# Questions on a Minibinder for a HAD Family Hydrolase

The surface covered by the binder is a cluster of loops on the target. Its middle is greasy and aromatic, with phenylalanine and tyrosine side chains exposed, and acidic aspartates sit around it. A partner therefore has two jobs: to cover the aromatic rings and to answer the negative charge.

The target is a HAD family hydrolase from Chloroflexota, and the sequence may be one domain of it. The binder is a 66-residue minibinder made of three helices. Every structure and outcome here is computed by a prediction model, and none has been tested at the bench.

Target sequence: MNVFFDVDYTIISVDGSLRPGVKEVFQRLVNEGHRIYIWSGMGVRWREVRYHNLEPFVSGVYEKPLDVFDDALDRLGITEEPDAVIDDFPEIVEHYGGIVCRPYFFYNPHDTEMERIYDIIKTLSSNGRPDDPAFRPGRKRPGPG

Starting binder sequence: QSIREELIEEIEEVFEELMRMRGGGGSPSRRERRAEQVREELEGMPDDELIEMLEHMQERLEERRR

A model of the two together, with the target as the first chain:
Amino acid sequence: MNVFFDVDYTIISVDGSLRPGVKEVFQRLVNEGHRIYIWSGMGVRWREVRYHNLEPFVSGVYEKPLDVFDDALDRLGITEEPDAVIDDFPEIVEHYGGIVCRPYFFYNPHDTEMERIYDIIKTLSSNGRPDDPAFRPGRKRPGPG
Amino acid sequence: QSIREELIEEIEEVFEELMRMRGGGGSPSRRERRAEQVREELEGMPDDELIEMLEHMQERLEERRR
């Protein structure tokens, strides 16, 4: 799956600290055949990707749409379709499908949200249906009707 | 309770300053939603965690001001 992670308050706190478990979960996702993308409304965040040594896991870094999601990928030059969006803002997750995570505002070495995110992705990649309330199926995927 | 409220308010001030120093963008409505989320999280924390968090955040703020 193409997995798109937001930056601020999803993987990085307000003071720039990396959420616990990001590297470990990113490594597992890559080993299991997923592609990881980073996107942000604050621009193309390669500086933070390099600062936290995330480069080995990341297939691309993009600007994120903040609203008006119809045709947003084309407007932003994003060629990869998101299969799951991980974000603390529910609107973008509800559009593309994915996981509404608990925001990571402050440094907390005991935060375990990355493991919850991994467990949901593992269920999705096994053709299961997650029953975790953080999961959103998305609106952009066409239904049978 | 007023001491706890003062801790929460001080943490909120440091959070806002750190956001500003990162070049915090976004719409006024997104910033307002962030402020509400931060307040809710802080109100759910024990006092000892609030104290440790404030100390950590003040250190980060001082480092960025240098």

In the starting model, helix 1 of the binder lays Ile11, Phe15 and Leu18 over target residues Tyr9, Val14, Asp15, Phe105 and Phe106, while binder Arg22 pairs with target Asp8. Helix 2 brings Arg34 to target Asp88, and helix 3 reaches target Asp15, Phe106 and Tyr107. Each mutant below is compared with the template, the best design so far.

## Met53→Asn

Q: Binder Met53, on helix 3, packs on target Phe106. What happens when this greasy side chain becomes a polar amide?

A: The mutant is a better predicted binder, by a plain margin, and becomes the template. Asn53 still packs on Phe106, and binder Met45 now reaches that ring too. That added contact may help, though the change in contacts is small.

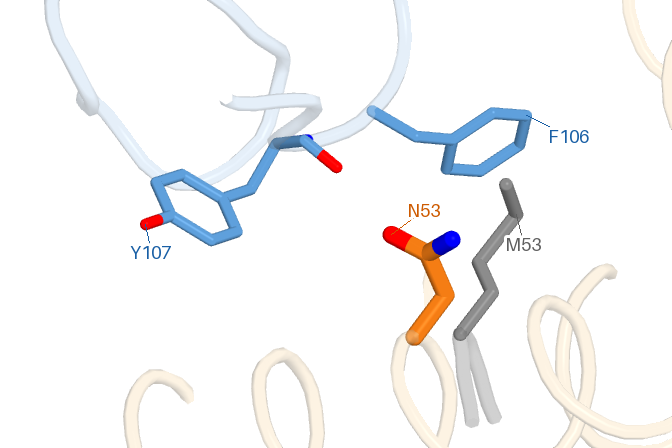
Met53→Asn beside target Phe106 and Tyr107, with the old side chain in gray, the new one in orange and the target's residues in blue. These views use one predicted model apiece and draw its polar contacts as dashes; the text goes by what most predictions agree on, which may be fewer bonds.

## His56→Arg/Arg60→Lys

Q: Both positions lie on helix 3. Binder His56 packs on target Tyr107, and binder Arg60 packs on target Asp15 and hydrogen-bonds to its backbone. What does this pair of changes do?

A: It is predicted to stabilize the complex by a large margin, and both changes enter the template. Arg56 forms a salt bridge with Asp15 and keeps Tyr107, while Lys60 still packs on Asp15. A firm positive charge facing an acid probably helps, but the two changes are not tested apart.

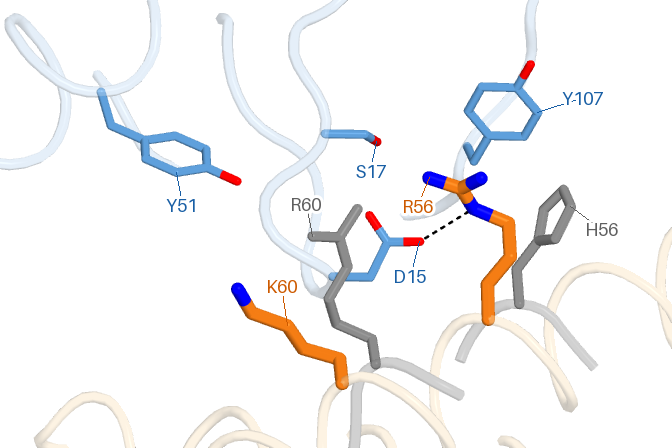
His56→Arg and Arg60→Lys near target Asp15, Ser17, Tyr51 and Tyr107.

## Gly24→His/Val38→Trp

Q: Binder Gly24, in the loop after helix 1, only grazes target Met42. Binder Val38, on helix 2, packs on target Phe105 and Phe106. Do two larger side chains help?

A: Binding is predicted to improve plainly, and the template takes on both changes. Yet His24 still only grazes Met42, and Trp38 touches the same two phenylalanines as before. The listed contacts do not explain the gain or say which change brings it.

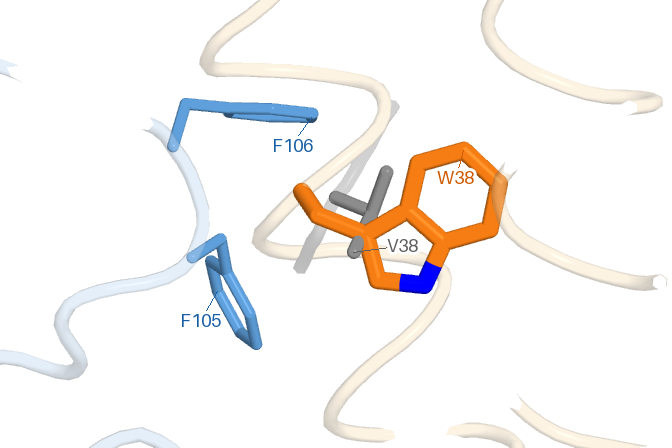
Val38→Trp against target Phe105 and Phe106.

## Gly25→Asp/Arg34→Asp

Q: Binder Gly25, in the same loop, lightly touches target Met42 and Leu66. Binder Arg34, on helix 2, packs on target Tyr9 and Phe105 and forms a salt bridge with target Asp88. What if both become aspartate?

A: The mutant is predicted to bind about as well as the template, which stays as it is. Asp25 packs on target Gly41, Met42 and Leu66 but brings its charge near Asp8. Asp34 keeps Phe105, loses Tyr9 and sits near the like-charged Asp88. Binder Arg30 now pairs with Asp88, which may offset part of the cost.

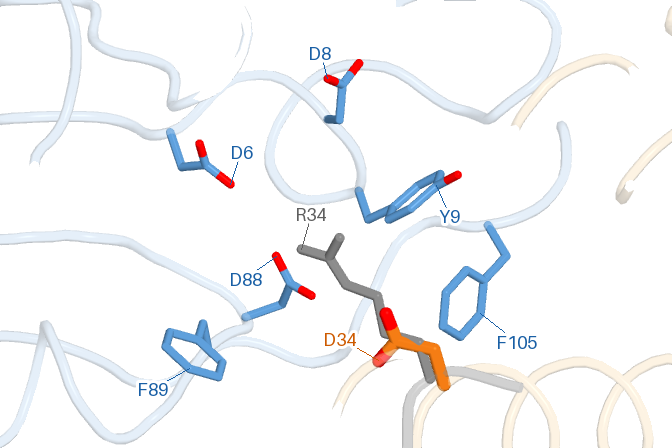
Arg34→Asp near target Asp6, Asp8, Tyr9, Asp88, Phe89 and Phe105.

## Phe15→Leu/Asn53→His

Q: Binder Phe15, on helix 1, packs on target Tyr9, Val14, Phe105 and Phe106. Binder Asn53 packs on Phe106 and hydrogen-bonds to the backbone of target Tyr107. How does the pair fare?

A: It is predicted to destabilize the complex strongly, so neither change is kept. Leu15 holds only Val14 and Phe106, while His53 packs on Phe106 and Tyr107. Binder Ile11, Leu18 and Arg22 also lose contacts. Leucine's lack of an aromatic ring may contribute.

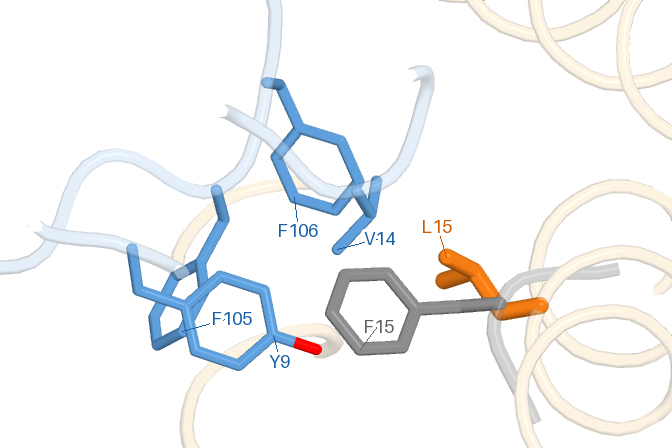
Phe15→Leu among target Tyr9, Val14, Phe105 and Phe106.

## Met45→Val/Arg56→Ile

Q: Binder Met45, in the loop between helices 2 and 3, packs on target Phe106. Binder Arg56 holds its salt bridge with target Asp15 and packs on Tyr107. Can two plain hydrocarbon side chains stand in?

A: This is a much poorer predicted binder, and the template is unchanged. The model does not place the mutant reliably, so no new contacts can be read. Isoleucine has no charge to offer Asp15, a likely part of the problem.

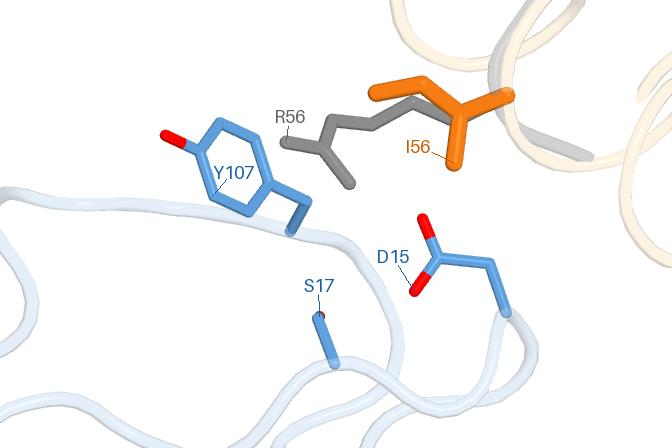
Arg56→Ile, laid onto the earlier design's pose, near target Asp15, Ser17 and Tyr107.

## Glu52→Tyr/Lys60→His

Q: On helix 3, binder Glu52 packs on target Tyr107 and binder Lys60 packs on target Asp15. What follows from an aromatic ring at each?

A: Binding is predicted to be heavily impaired, and both changes are dropped. Locally little is lost: Tyr52 stays on Tyr107, and His60 packs on Asp15 and hydrogen-bonds to its backbone. Farther away, binder Phe15 loses Phe105 and Phe106, and Leu18 loses Val14. The contacts do not show which change is responsible.

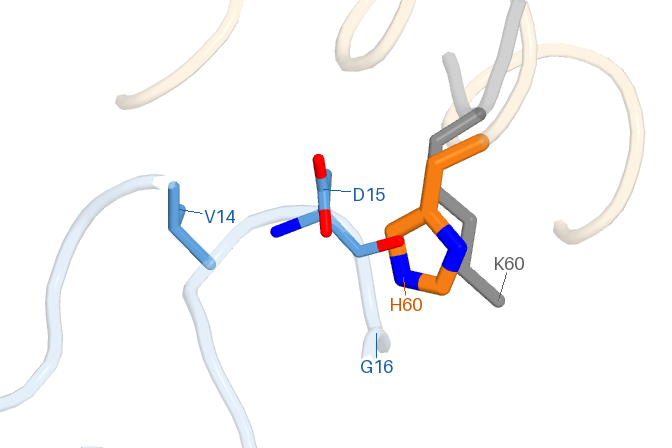
Lys60→His near target Val14, Asp15 and Gly16.

## Arg30→Ile/Arg34→Ala

Q: Binder Arg30, on helix 2, packs on target Phe89 and hydrogen-bonds to the backbone of target Leu66. Binder Arg34 packs on Tyr9 and Phe105 and pairs with Asp88. What if both charges go?

A: The complex is predicted to be far less stable, and the template stands. Ile30 keeps Phe89 alone, and Ala34 just grazes Phe105. Asn53 gains Tyr107, but Arg22 no longer packs on Asp8. Losing positive charge beside an acidic patch is a plausible cause.

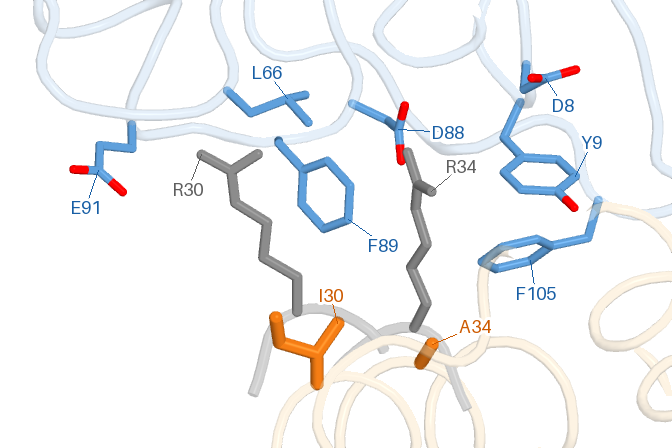
Arg34→Ala and Arg30→Ile near target Asp8, Tyr9, Leu66, Asp88, Phe89, Glu91 and Phe105.

## Arg34→Trp/Leu42→Phe

Q: Binder Arg34 has the same contacts as before, and binder Leu42, also on helix 2, packs on target Phe106. Would aromatic rings at both serve better?

A: No: the mutant is a far poorer predicted binder and is set aside. Trp34 packs on Tyr9 and Phe105 and hydrogen-bonds to Asp88, and Phe42 stays on Phe106. Binder Met19 and His24 gain contacts, while Ile11, Phe15 and Arg22 each lose one. Tryptophan cannot replace arginine's charge, which may matter here.

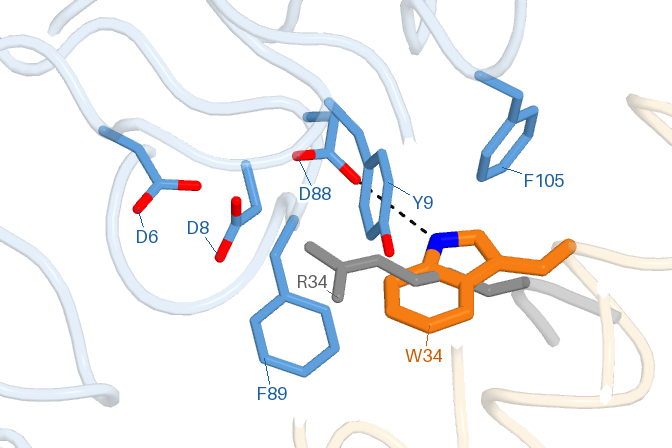
Arg34→Trp near target Asp6, Asp8, Tyr9, Asp88, Phe89 and Phe105.

## Arg34→Asn/Arg56→Phe

Q: Binder Arg34 pairs with target Asp88, and binder Arg56 pairs with target Asp15; they also pack on Tyr9 and Phe105, and on Tyr107, respectively. What if both become uncharged?

A: A large loss of binding is predicted, and the template keeps both arginines. Asn34 holds only Phe105, and Phe56 holds only Tyr107. Arg22 and Asn53 lose packing as well. The loss of two salt bridges fits the result, without showing which weighs more.

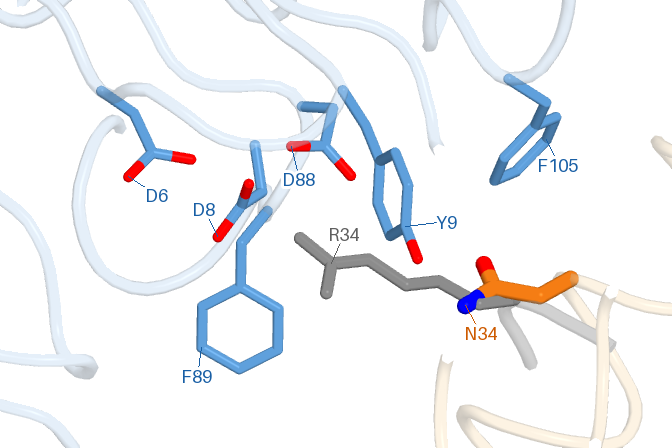
Arg34→Asn near target Asp6, Asp8, Tyr9, Asp88, Phe89 and Phe105.

## Arg33→Val/Leu42→Met

Q: Binder Arg33, on helix 2, has only a glancing touch on target Pro90, while binder Leu42 packs on target Phe106. Does this quiet-looking pair matter?

A: It is predicted to destabilize the complex plainly, and neither change is adopted. Val33 has no steady contact with the target, and Met42 still packs on Phe106. Such small differences do not explain the drop.

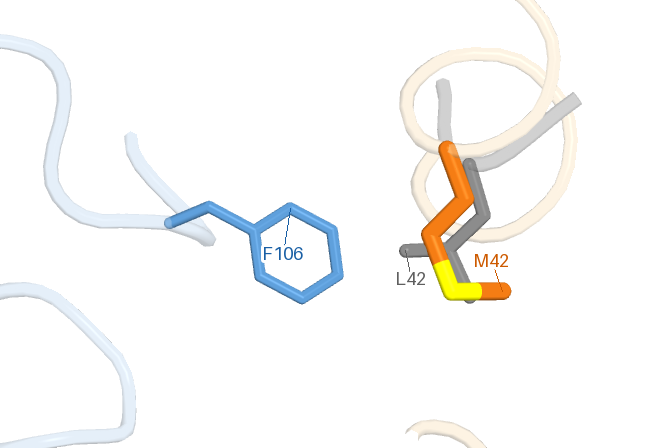
Leu42→Met against target Phe106.

## Ile11→Val/Phe15→Ala

Q: Binder Ile11 packs on target Phe106, and its helix 1 neighbor Phe15 covers target Tyr9, Val14, Phe105 and Phe106. What does trimming both do?

A: The trimmed mutant is a plainly poorer predicted binder, so the template remains. Val11 keeps Phe106, but Ala15 only brushes Val14 and Phe106. Met19 and His24 pick up contacts, while Arg22 and Arg34 lose some. Alanine is probably too small to cover the aromatic patch.

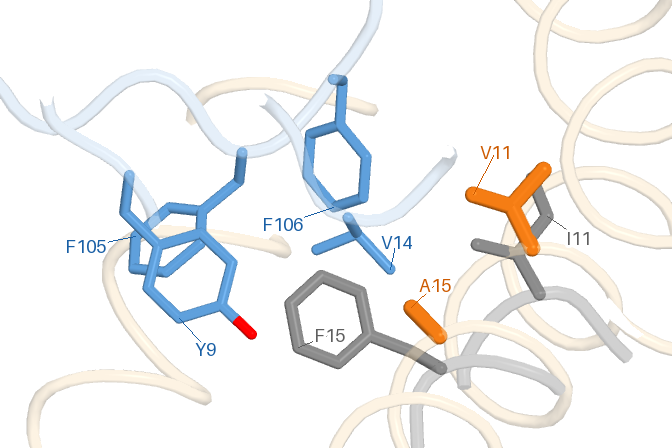
Phe15→Ala and Ile11→Val near target Tyr9, Val14, Phe105 and Phe106.

## Arg34→Asp

Q: Here binder Arg34, with its salt bridge to target Asp88 and its packing on Tyr9 and Phe105, changes alone. What does reversing its charge do?

A: Binding is predicted to be plainly impaired, and Arg34 stays. Asp34 keeps Phe105 but faces the like charge of Asp88. Arg30 again pairs with Asp88, and Asn53 loses Phe106. Repulsion between the two acids is a likely reason. With Gly25→Asp alongside, the same change came out level, so the size of its cost is uncertain.

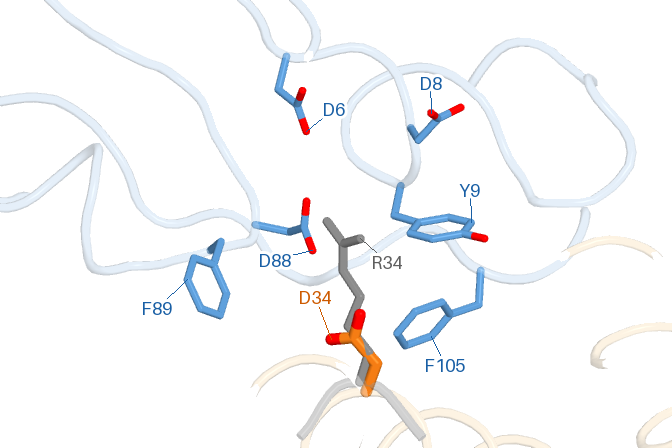
Arg34→Asp, made alone, near target Asp6, Asp8, Tyr9, Asp88, Phe89 and Phe105.

## Phe15→Leu/Arg33→Gln

Q: Binder Phe15 packs on target Tyr9, Val14, Phe105 and Phe106, and binder Arg33 grazes Pro90. What happens with leucine and glutamine in their places?

A: The complex is predicted to be strongly destabilized, and the template does not change. Leu15 keeps Val14 and Phe106 only, and Gln33 has no steady contact. Ile11 loses Phe106, and Arg22 no longer packs on Asp8. Lost aromatic cover at position 15 may be part of the cause.

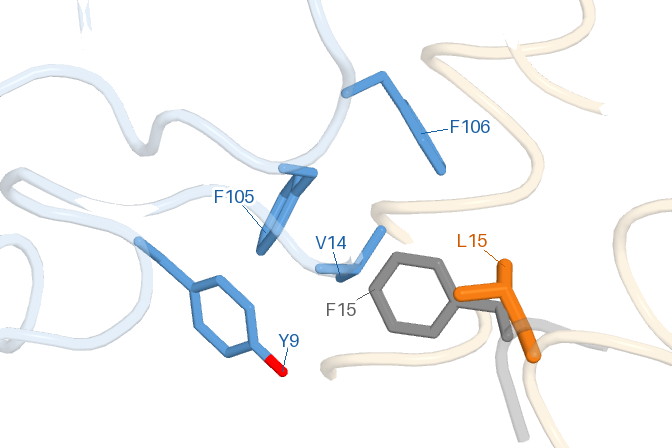
Phe15→Leu, from the pair with Arg33→Gln, near target Tyr9, Val14, Phe105 and Phe106.

## Met19→Ala/Trp38→Ala

Q: Binder Met19, on helix 1, lightly touches target Tyr9, and binder Trp38 packs on target Phe105 and Phe106. How much is lost when both shrink to alanine?

A: Next to nothing: predicted binding is about level, and the template is retained. Ala19 grazes Tyr9 and Val14, and Ala38 still packs on both phenylalanines. Arg22 gains contacts with Ser13 and Val14, while Asn53 loses Phe106. These gains may balance the loss of bulk.

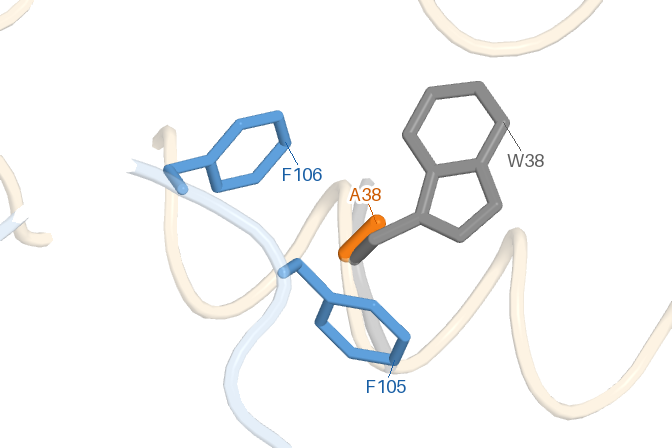
Trp38→Ala against target Phe105 and Phe106.

## Arg33→Gly/Glu52→Tyr

Q: Binder Arg33 grazes target Pro90, and binder Glu52 packs on target Tyr107. What does this pair do?

A: It is a far poorer predicted binder, and both changes are rejected. Gly33 has no steady contact, while Tyr52 remains on Tyr107. Binder Glu49 gains a hydrogen bond to target His110, but Arg22 and Arg34 lose contacts, and Asn53 trades Phe106 for Tyr107. The contacts leave the size of the loss unexplained.

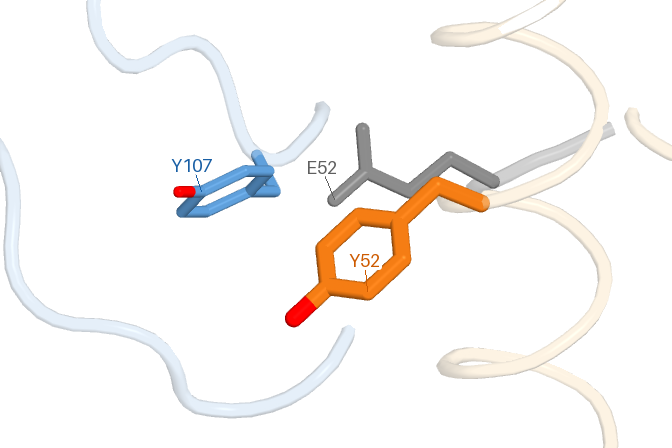
Glu52→Tyr beside target Tyr107.

## Arg34→Val/Trp38→Met

Q: Binder Arg34 pairs with target Asp88 and packs on Tyr9 and Phe105; one helical turn on, binder Trp38 packs on Phe105 and Phe106. Can two greasy, uncharged side chains do the work?

A: Binding is predicted to be greatly impaired, and the template holds. Val34 keeps only Phe105, while Met38 still packs on both phenylalanines. Met19 gains Tyr9, and Asn53 loses Phe106. Valine's missing charge next to Asp88 is the likelier weakness.

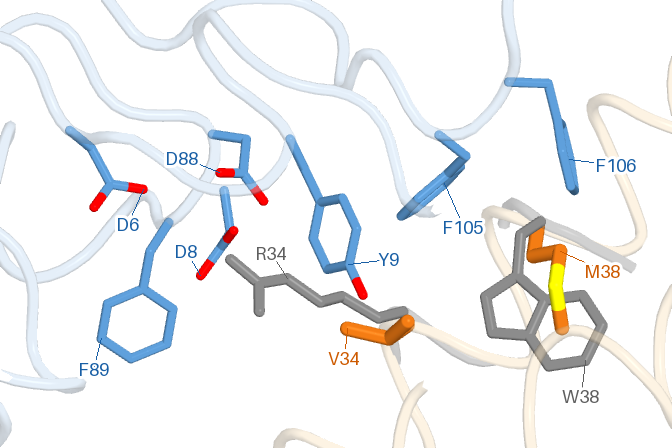
Arg34→Val and Trp38→Met near target Asp6, Asp8, Tyr9, Asp88, Phe89, Phe105 and Phe106.

## The Best Design

The best design carries Gly24→His, Val38→Trp, Met53→Asn, His56→Arg and Arg60→Lys. It is predicted to bind far better than the starting design.

Final binder sequence: QSIREELIEEIEEVFEELMRMRGHGGSPSRRERRAEQWREELEGMPDDELIENLERMQEKLEERRR

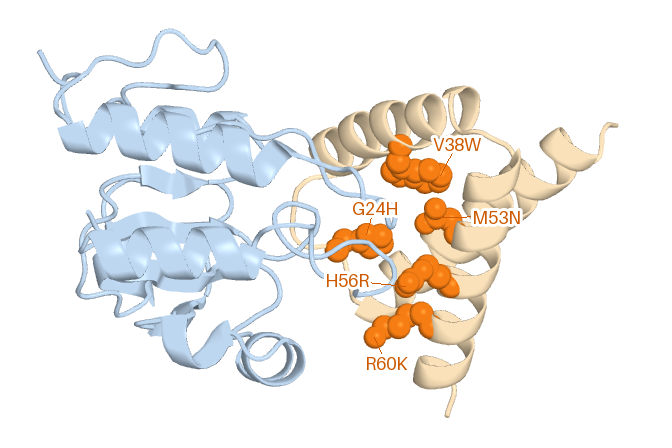
The whole final complex, with the target in pale blue, the binder in pale orange and the side chains that differ from the start as orange spheres.

## What This Target Wants from a Binder

The predictions favor positive charge facing the target's aspartates. At binder position 34, arginine answers Asp88. Aspartate alone is worse there, and alanine, asparagine, valine and tryptophan all appear in strongly losing pairs. At position 56, arginine facing Asp15 belongs to the largest gain, while isoleucine and phenylalanine occur in large losses. Lysine at 60 shares that gain, so its own part is unknown.

They also favor an aromatic side chain at position 15, over Tyr9, Val14, Phe105 and Phe106. Leucine and alanine there both accompany losses, though always with a second change. Position 38 is more forgiving: tryptophan arrives with a gain, yet alanine, paired with a change at 19, costs almost nothing. Asparagine suits position 53, the one gain that comes from a single change.

Some cautions are weaker. Tyrosine at 52 appears in two large losses, and every pair that replaces Arg33 loses despite its faint contact. Leu42 is also best left alone, since both pairs that alter it do worse. Above all, the predictions advise against removing charge near Asp88 and Asp15, or placing a new acid beside Asp88.